Researcher: The target is ubiquitin-related modifier 1 from Kluyveromyces lactis: MVRVIIEFLGGLDVIVKKQRQYKVDVQLDGKDEINVGDLIQWIVDNLIEHEGDVNVFLENDSIRPGILTLINDTDWELEGEKEYVLEDGDVVSFTSTLHGG

The starting binder is an antibody Fv: VH: EVQLVQSGAEVKKPGSSVKVSCKASGGTFDYYELSWVRQAPGQGLEWMGVIDSQDGSTDYAQKFQGRVTITADESTSTAYMELSSLRSEDTAVYYCARSDPDISILVMAYWGQGTLVTVSS VL: NFMLTQPHSVSESPGKTVTISCTRSSGSIKRQFVQWYQQRPGSAPTTVIYRNSKRPSGVPDRFSGSIDSSSNSASLTISGLKTEDEADYYCQSWDSSFNNIVFGGGTKLTVL

Co-folded model of the target and the binder:
Amino acid sequence: MVRVIIEFLGGLDVIVKKQRQYKVDVQLDGKDEINVGDLIQWIVDNLIEHEGDVNVFLENDSIRPGILTLINDTDWELEGEKEYVLEDGDVVSFTSTLHGG
Amino acid sequence: EVQLVQSGAEVKKPGSSVKVSCKASGGTFDYYELSWVRQAPGQGLEWMGVIDSQDGSTDYAQKFQGRVTITADESTSTAYMELSSLRSEDTAVYYCARSDPDISILVMAYWGQGTLVTVSS
Amino acid sequence: NFMLTQPHSVSESPGKTVTISCTRSSGSIKRQFVQWYQQRPGSAPTTVIYRNSKRPSGVPDRFSGSIDSSSNSASLTISGLKTEDEADYYCQSWDSSFNNIVFGGGTKLTVL
């Protein structure tokens, strides 16, 4: 189990009950470590309200290319992306970079 | 813009309780956390506890556990802090403070004007 | 269960630069974002730095924040000091284990 803050920015909050920030305890059966890949699946299973909205978040079972992903305000590419093992207190941010109206 | 307006100053006797209100106006129906923070005369800020806007869950600083109760009434957009078994050292200005979803849940972005509670015999 | 330690007071002349430290007693300063609040006499605090180094809208760019892993501390730096900067300053972080907010003891800035 790990306690994290998840942020949904750039309009992404609409797919997660219009809530931009989540303070959550993430626990997956049989796992001692929870990485960002596990968190992404947890978000799909627990926070995305409608199945049709999953494609706003994922493309080909990965984060959609137009979404900027940060771990503690650092681009996740510098931290190991899906393989980054979450630590208690981490802040993970997902920002849609699509052009607004 | 969220604005937080607190109830007026109170004078209390030792052993009694005080209930301070914090009414919010403006802003949107986003997830936020609302904290109560006190400041004794000439002293620093002291966090007392928090309430979650989604489910009403609370967490309290260990020092206040068992004496403080934080509640909220969504229908009136008002939060409350009740402190029981008052002592002279509870004399302080009590602030409510609330997060902004555009900044961070961890940041106290909006503050009430403060409520002076004086505990004297 | 960590503490944030600040100097009790600092002073400096108008136009100069001051740095206020905020040292974390246990666990890494890097694990949790640090916020800074300014409190003028008789007023509620206002945010001047959040997420270690970001400024809210309306806060002058002469206010800056940083963290330093080697000293396990955060710093608020105010350049081009003005008399209006005379205030108490508090750092703040989150104790995720207890879901508690932690404030530093506060620093009184005097601008002479």

Where do they meet?

Modeller: All structures and binding effects here are computed, not measured. Numbering runs sequentially along each chain, without an antibody scheme. The heavy chain meets target Ile5 and the stretch from Gln19 to Lys23. The light chain reaches target Arg3, Ile5, Lys23 and Val91, along with acidic Glu7, Asp73, Glu87 and Asp90. Each mutant is built on and compared with the baseline, the best design so far.

Researcher: Would the heavy-chain Y31W + light-chain N99D mutant bind more weakly than the baseline, or more strongly?

Modeller: Probably neither; predicted binding is roughly equal, so the baseline stays. Heavy-chain Tyr31 rests against target Gln19 and Gln21, while tryptophan keeps only Gln19. Light-chain position 99 trades a hydrogen bond to target Lys23 for a salt bridge with Arg3. Gains and losses may cancel.

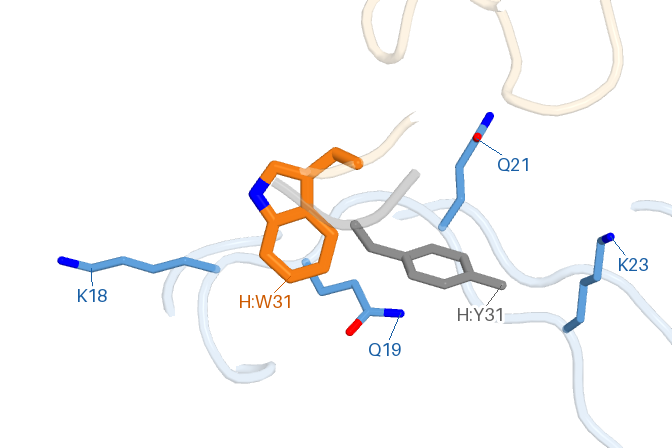
Heavy-chain Y31W, with the old side chain gray, the new one orange, and target Lys18, Gln19, Gln21 and Lys23 blue. Each close-up shows one of several predicted models, with close polar atoms joined by dashes; a bond that most other predictions lack is treated as absent in the text.

Researcher: What does heavy-chain E33W + light-chain Q32T do to binding?

Modeller: It greatly weakens predicted binding and is dropped. Heavy-chain Glu33 forms a salt bridge with target Lys23, whereas light-chain Gln32 only grazes target Asp88 and Gly89. The mutant cannot be placed reliably. Replacing a charge partner with a bulky ring is the likelier cause, though neither substitution is tested alone.

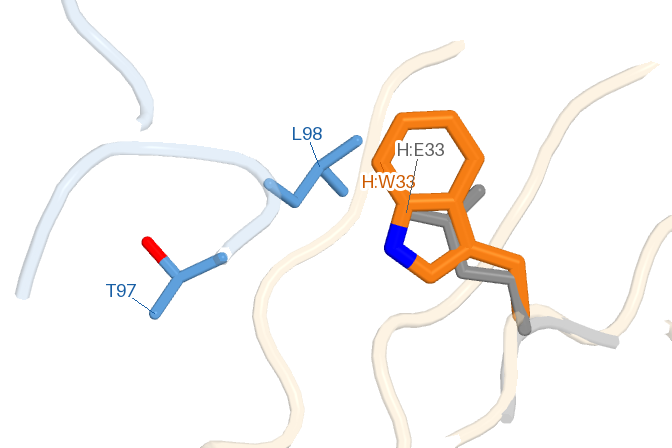
Heavy-chain E33W, with the old binder overlaid on the new pose and target Thr97 and Leu98 drawn.

Researcher: Help me understand how light-chain K54N + N99T affects recognition.

Modeller: Predicted recognition looks essentially the same, and the baseline stands. Light-chain Lys54 brushes target Asp73, and light-chain Asn99 hydrogen-bonds to target Lys23. Neither replacement holds a steady contact, which suggests both interactions are dispensable.

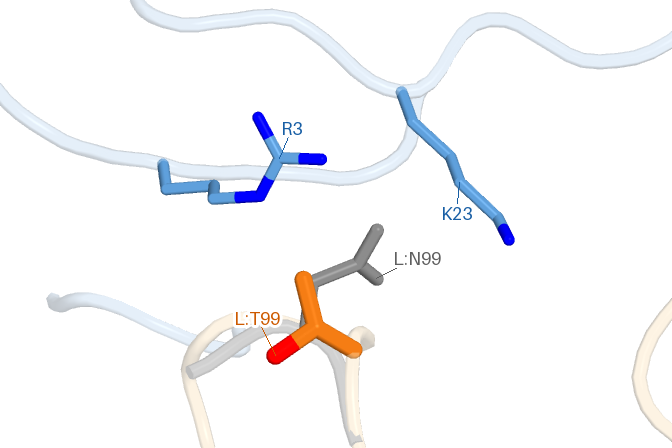
Light-chain N99T beside target Arg3 and Lys23.

Researcher: Tell me whether heavy-chain D100N + light-chain S97E leaves binding better or worse.

Modeller: Better, by prediction, and this becomes the baseline. Heavy-chain position 100 loses its charge and goes from no stable contact to grazing target Gln21. Light-chain Ser97 brushes target Arg3 and Asp88, while glutamate brushes only Arg3. Such faint contacts do not explain the gain.

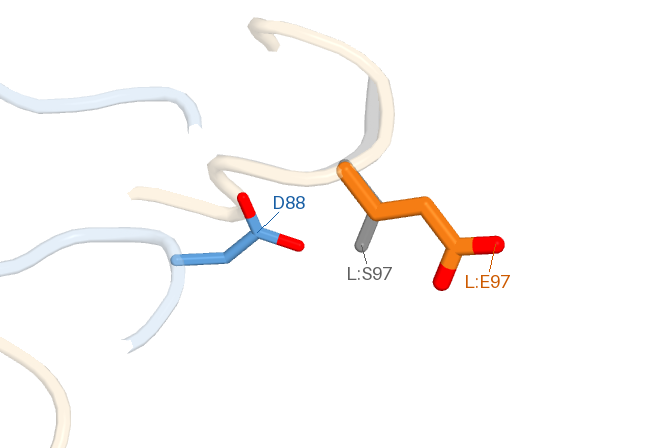
Light-chain S97E with target Asp88.

Researcher: Would the light-chain R31H + S96D mutant bind more weakly or more strongly?

Modeller: Far more weakly, the prediction says, so it is discarded. Light-chain Arg31 forms salt bridges with target Glu87 and Asp90 and hydrogen-bonds to the target backbone. Light-chain Ser96 bonds through its backbone to target Arg3. No trustworthy pose emerges for the mutant. Histidine, shorter and mostly neutral, probably cannot replace that arginine, and the added aspartate may also hurt.

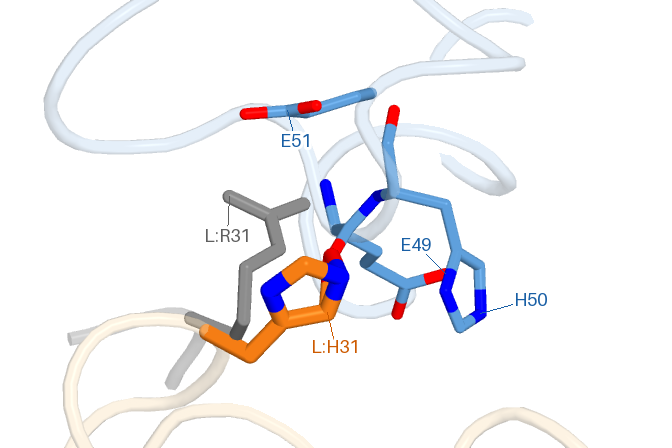
Light-chain R31H, with the old binder overlaid on the new pose and target Glu49, His50 and Glu51 drawn.

Researcher: What does heavy-chain I105H do to binding?

Modeller: It sharply weakens modelled binding, so isoleucine stays. Heavy-chain Ile105 lies against target Gln21 and hydrogen-bonds to it through its own backbone. With histidine, the binder's placement becomes uncertain. This lone substitution suggests that a polar ring fits poorly where a branched, nonpolar side chain sits.

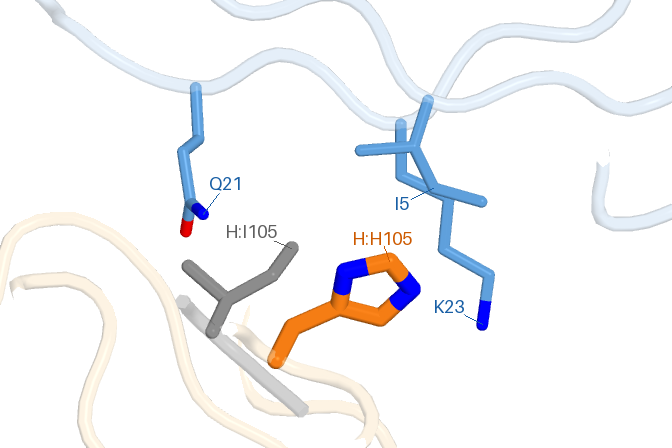
Heavy-chain I105H with target Ile5, Gln21 and Lys23.

Researcher: How does heavy-chain I103V + light-chain N99K affect recognition?

Modeller: Predicted recognition suffers badly, and neither is kept. Heavy-chain position 103 only loses a glancing contact with target Glu7. Light-chain position 99 exchanges its hydrogen bond to target Lys23 for a salt bridge with Asp88, but brings a positive charge near target Arg3. Heavy-chain Asp102 also loses its bridge to target Arg20. Repulsion is plausible, since aspartate and threonine are tolerated at 99, but the valine could contribute.

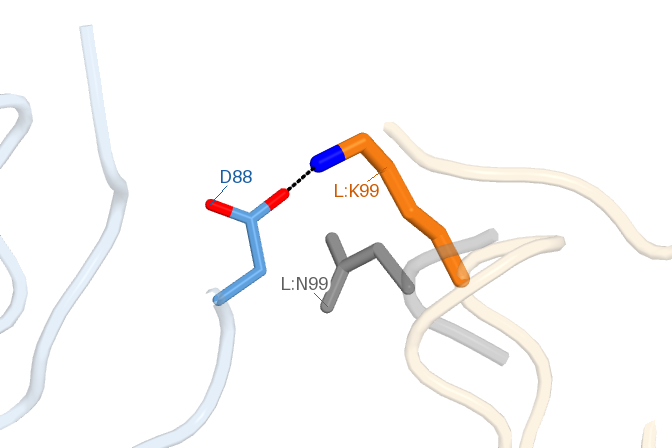
Light-chain N99K, with the old binder overlaid on the new pose and target Asp88 drawn.

Researcher: Tell me whether heavy-chain P101L + light-chain W94E binds better or worse.

Modeller: Far worse in the prediction, so the baseline holds. The backbone of heavy-chain Pro101 hydrogen-bonds to target Gln21, and light-chain Trp94 covers target Arg3, Ile5, Lys23 and Gly89. The mutant has no dependable pose. Glutamate may be a poor substitute for that broad ring, and losing proline may loosen the heavy-chain loop.

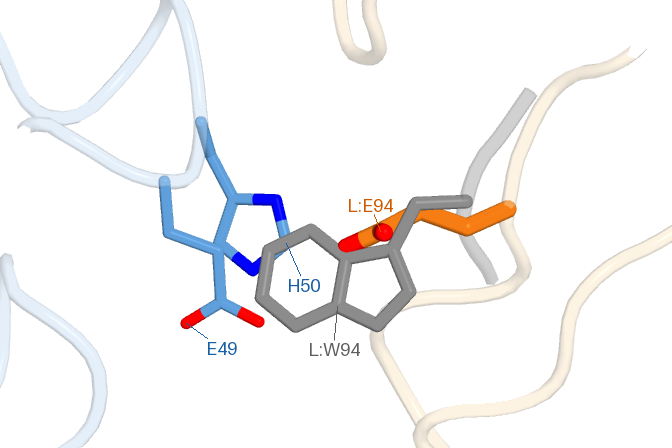
Light-chain W94E, with the old binder overlaid on the new pose and target Glu49 and His50 drawn.

Researcher: Would the heavy-chain S104L mutant bind more weakly or more strongly?

Modeller: Probably neither; computed binding is about equal, and serine stays. Serine skims target Gln21, and leucine skims both Gln21 and Glu7. The larger side chain seems to find little to bury against these polar neighbours.

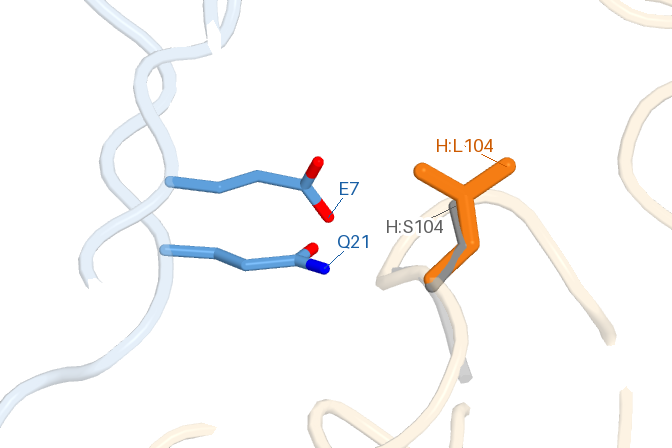
Heavy-chain S104L beside target Glu7 and Gln21.

Researcher: What does the reversal, heavy-chain N100D, do to binding?

Modeller: Nothing notable; predicted binding holds steady, and asparagine remains in the baseline. Either residue only grazes target Gln21. The charge here seems to matter little, so the earlier paired gain cannot be credited to heavy-chain Asn100 alone.

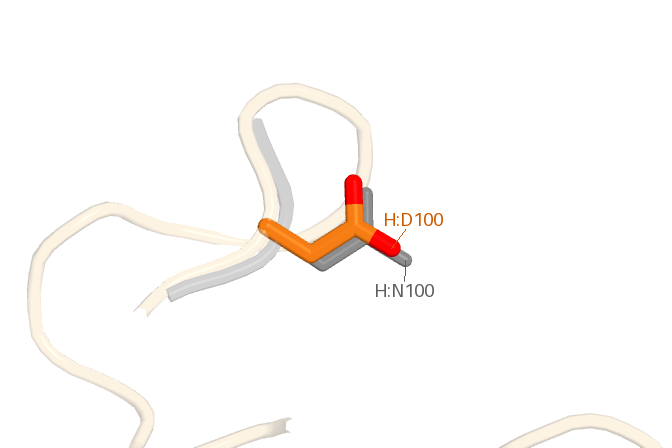
Heavy-chain N100D, with no target residue close enough to draw.

Researcher: Help me understand the effect of heavy-chain Q54N + light-chain W94Y on recognition.

Modeller: Predicted recognition improves slightly, and both enter the baseline. Heavy-chain position 54 brushes target Gln19 either way. Light-chain Tyr94 only lightly touches target Arg3, Ile5 and Lys23, where tryptophan packs closely. Keeping an aromatic ring may be why it is tolerated, but the contacts do not explain an improvement.

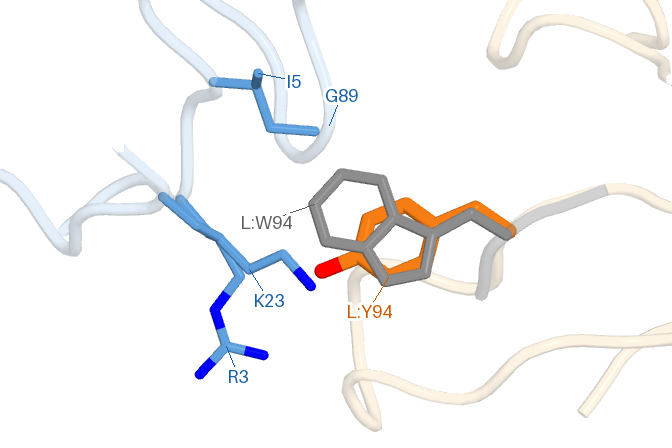
Light-chain W94Y with target Arg3, Ile5, Lys23 and Gly89.

Researcher: Tell me whether light-chain R31H + Q32L leaves binding better or worse.

Modeller: Worse, as modelled, so both are dropped. Light-chain His31 rests against target Asn72 and Tyr84 and hydrogen-bonds to Tyr84 and Glu87, but arginine's salt bridges are gone. Light-chain Leu32 loses glutamine's bond to the target Asp88 backbone and its packing on Gly89. Both mutants containing R31H fare poorly, which points to the positive charge without isolating it.

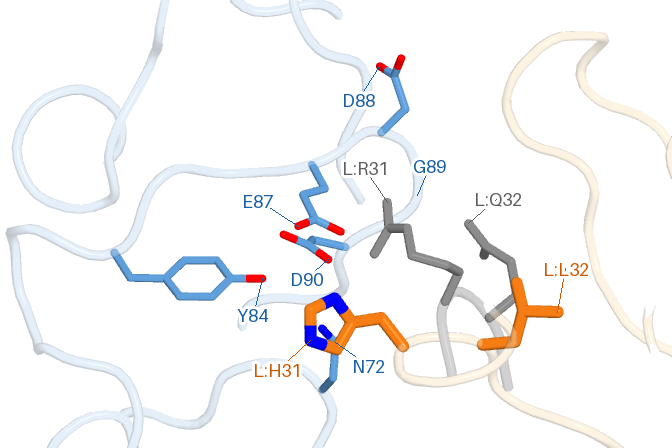
Light-chain R31H + Q32L with target Asn72, Tyr84, Glu87, Asp88, Gly89 and Asp90.

Researcher: Would the light-chain E97S mutant bind more weakly or more strongly?

Modeller: More strongly, by prediction, and it becomes the baseline. Glutamate only brushes target Arg3, whereas the restored serine hydrogen-bonds to it through its backbone. Light-chain Ser96 shifts from target Arg3 to a backbone-to-backbone bond with Gly89, and light-chain Phe98 settles onto target Arg3 and Val4. The loop appears to reseat, perhaps helped by the tyrosine now at light-chain 94.

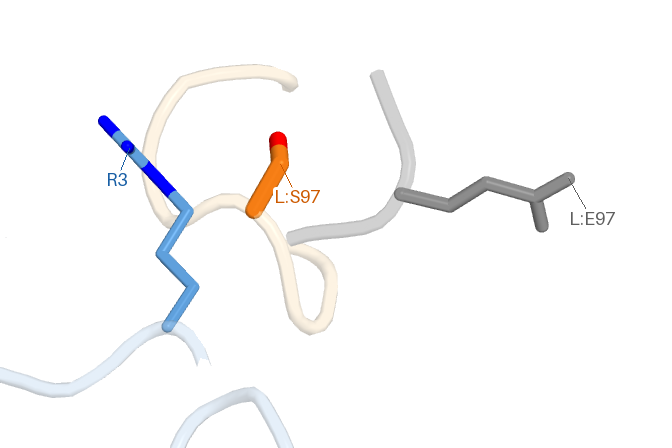
Light-chain E97S, with the old binder overlaid on the new pose and target Arg3 drawn.

Researcher: What does light-chain F98M do to binding?

Modeller: It weakens predicted binding, so phenylalanine stays. The ring lies across target Arg3, Val4, Ile5, Lys23 and Gly89, while methionine makes no lasting contact. Light-chain Ser96 also loses its bond to target Gly89. A flat, rigid ring probably suits this surface better than a flexible chain.

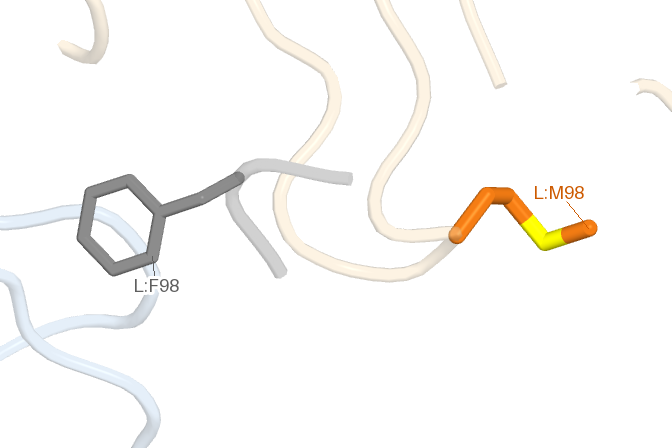
Light-chain F98M, with the old binder overlaid on the new pose and no target residue close enough to draw.

Researcher: Which design is best overall?

Modeller: The one carrying heavy-chain Q54N + D100N and light-chain W94Y, with light-chain 97 back at serine: VH: EVQLVQSGAEVKKPGSSVKVSCKASGGTFDYYELSWVRQAPGQGLEWMGVIDSNDGSTDYAQKFQGRVTITADESTSTAYMELSSLRSEDTAVYYCARSNPDISILVMAYWGQGTLVTVSS VL: NFMLTQPHSVSESPGKTVTISCTRSSGSIKRQFVQWYQQRPGSAPTTVIYRNSKRPSGVPDRFSGSIDSSSNSASLTISGLKTEDEADYYCQSYDSSFNNIVFGGGTKLTVL

It is predicted to bind far better than the start, with a confidently modelled interface.

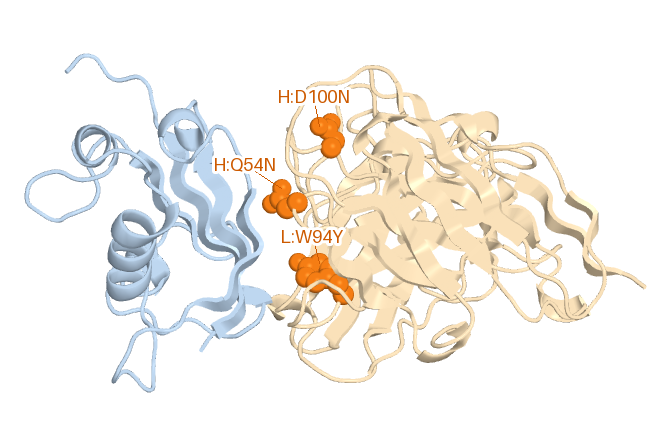
The final complex, with the target pale blue, the binder pale orange and side chains that differ from the start as orange spheres.

Researcher: What does this target want from a binder?

Modeller: The predictions favor matched charges around nonpolar packing. Heavy-chain Asp30 and Asp102 pair with target Arg20, and heavy-chain Glu33 with target Lys23. Light-chain Arg31 pairs with target Glu87 and Asp90, and light-chain Arg51 with target Glu7 and Asp73. Of these, only Glu33 and Arg31 are probed by substitution, and never alone.

Around target Ile5 and Gln21, they favor aliphatic heavy-chain Ile105 and aromatic light-chain Phe98, each supported by a single substitution. They also favor serine at light-chain 97 in the final loop, and apparently a ring at light-chain 94. Heavy-chain 100 and 104 tolerate the changes tried.

They disfavor histidine at heavy-chain 105 and methionine at light-chain 98. Paired substitutions argue, less firmly, against removing the charge of heavy-chain Glu33 or light-chain Arg31, putting glutamate at light-chain 94, or placing lysine at light-chain 99 beside target Arg3.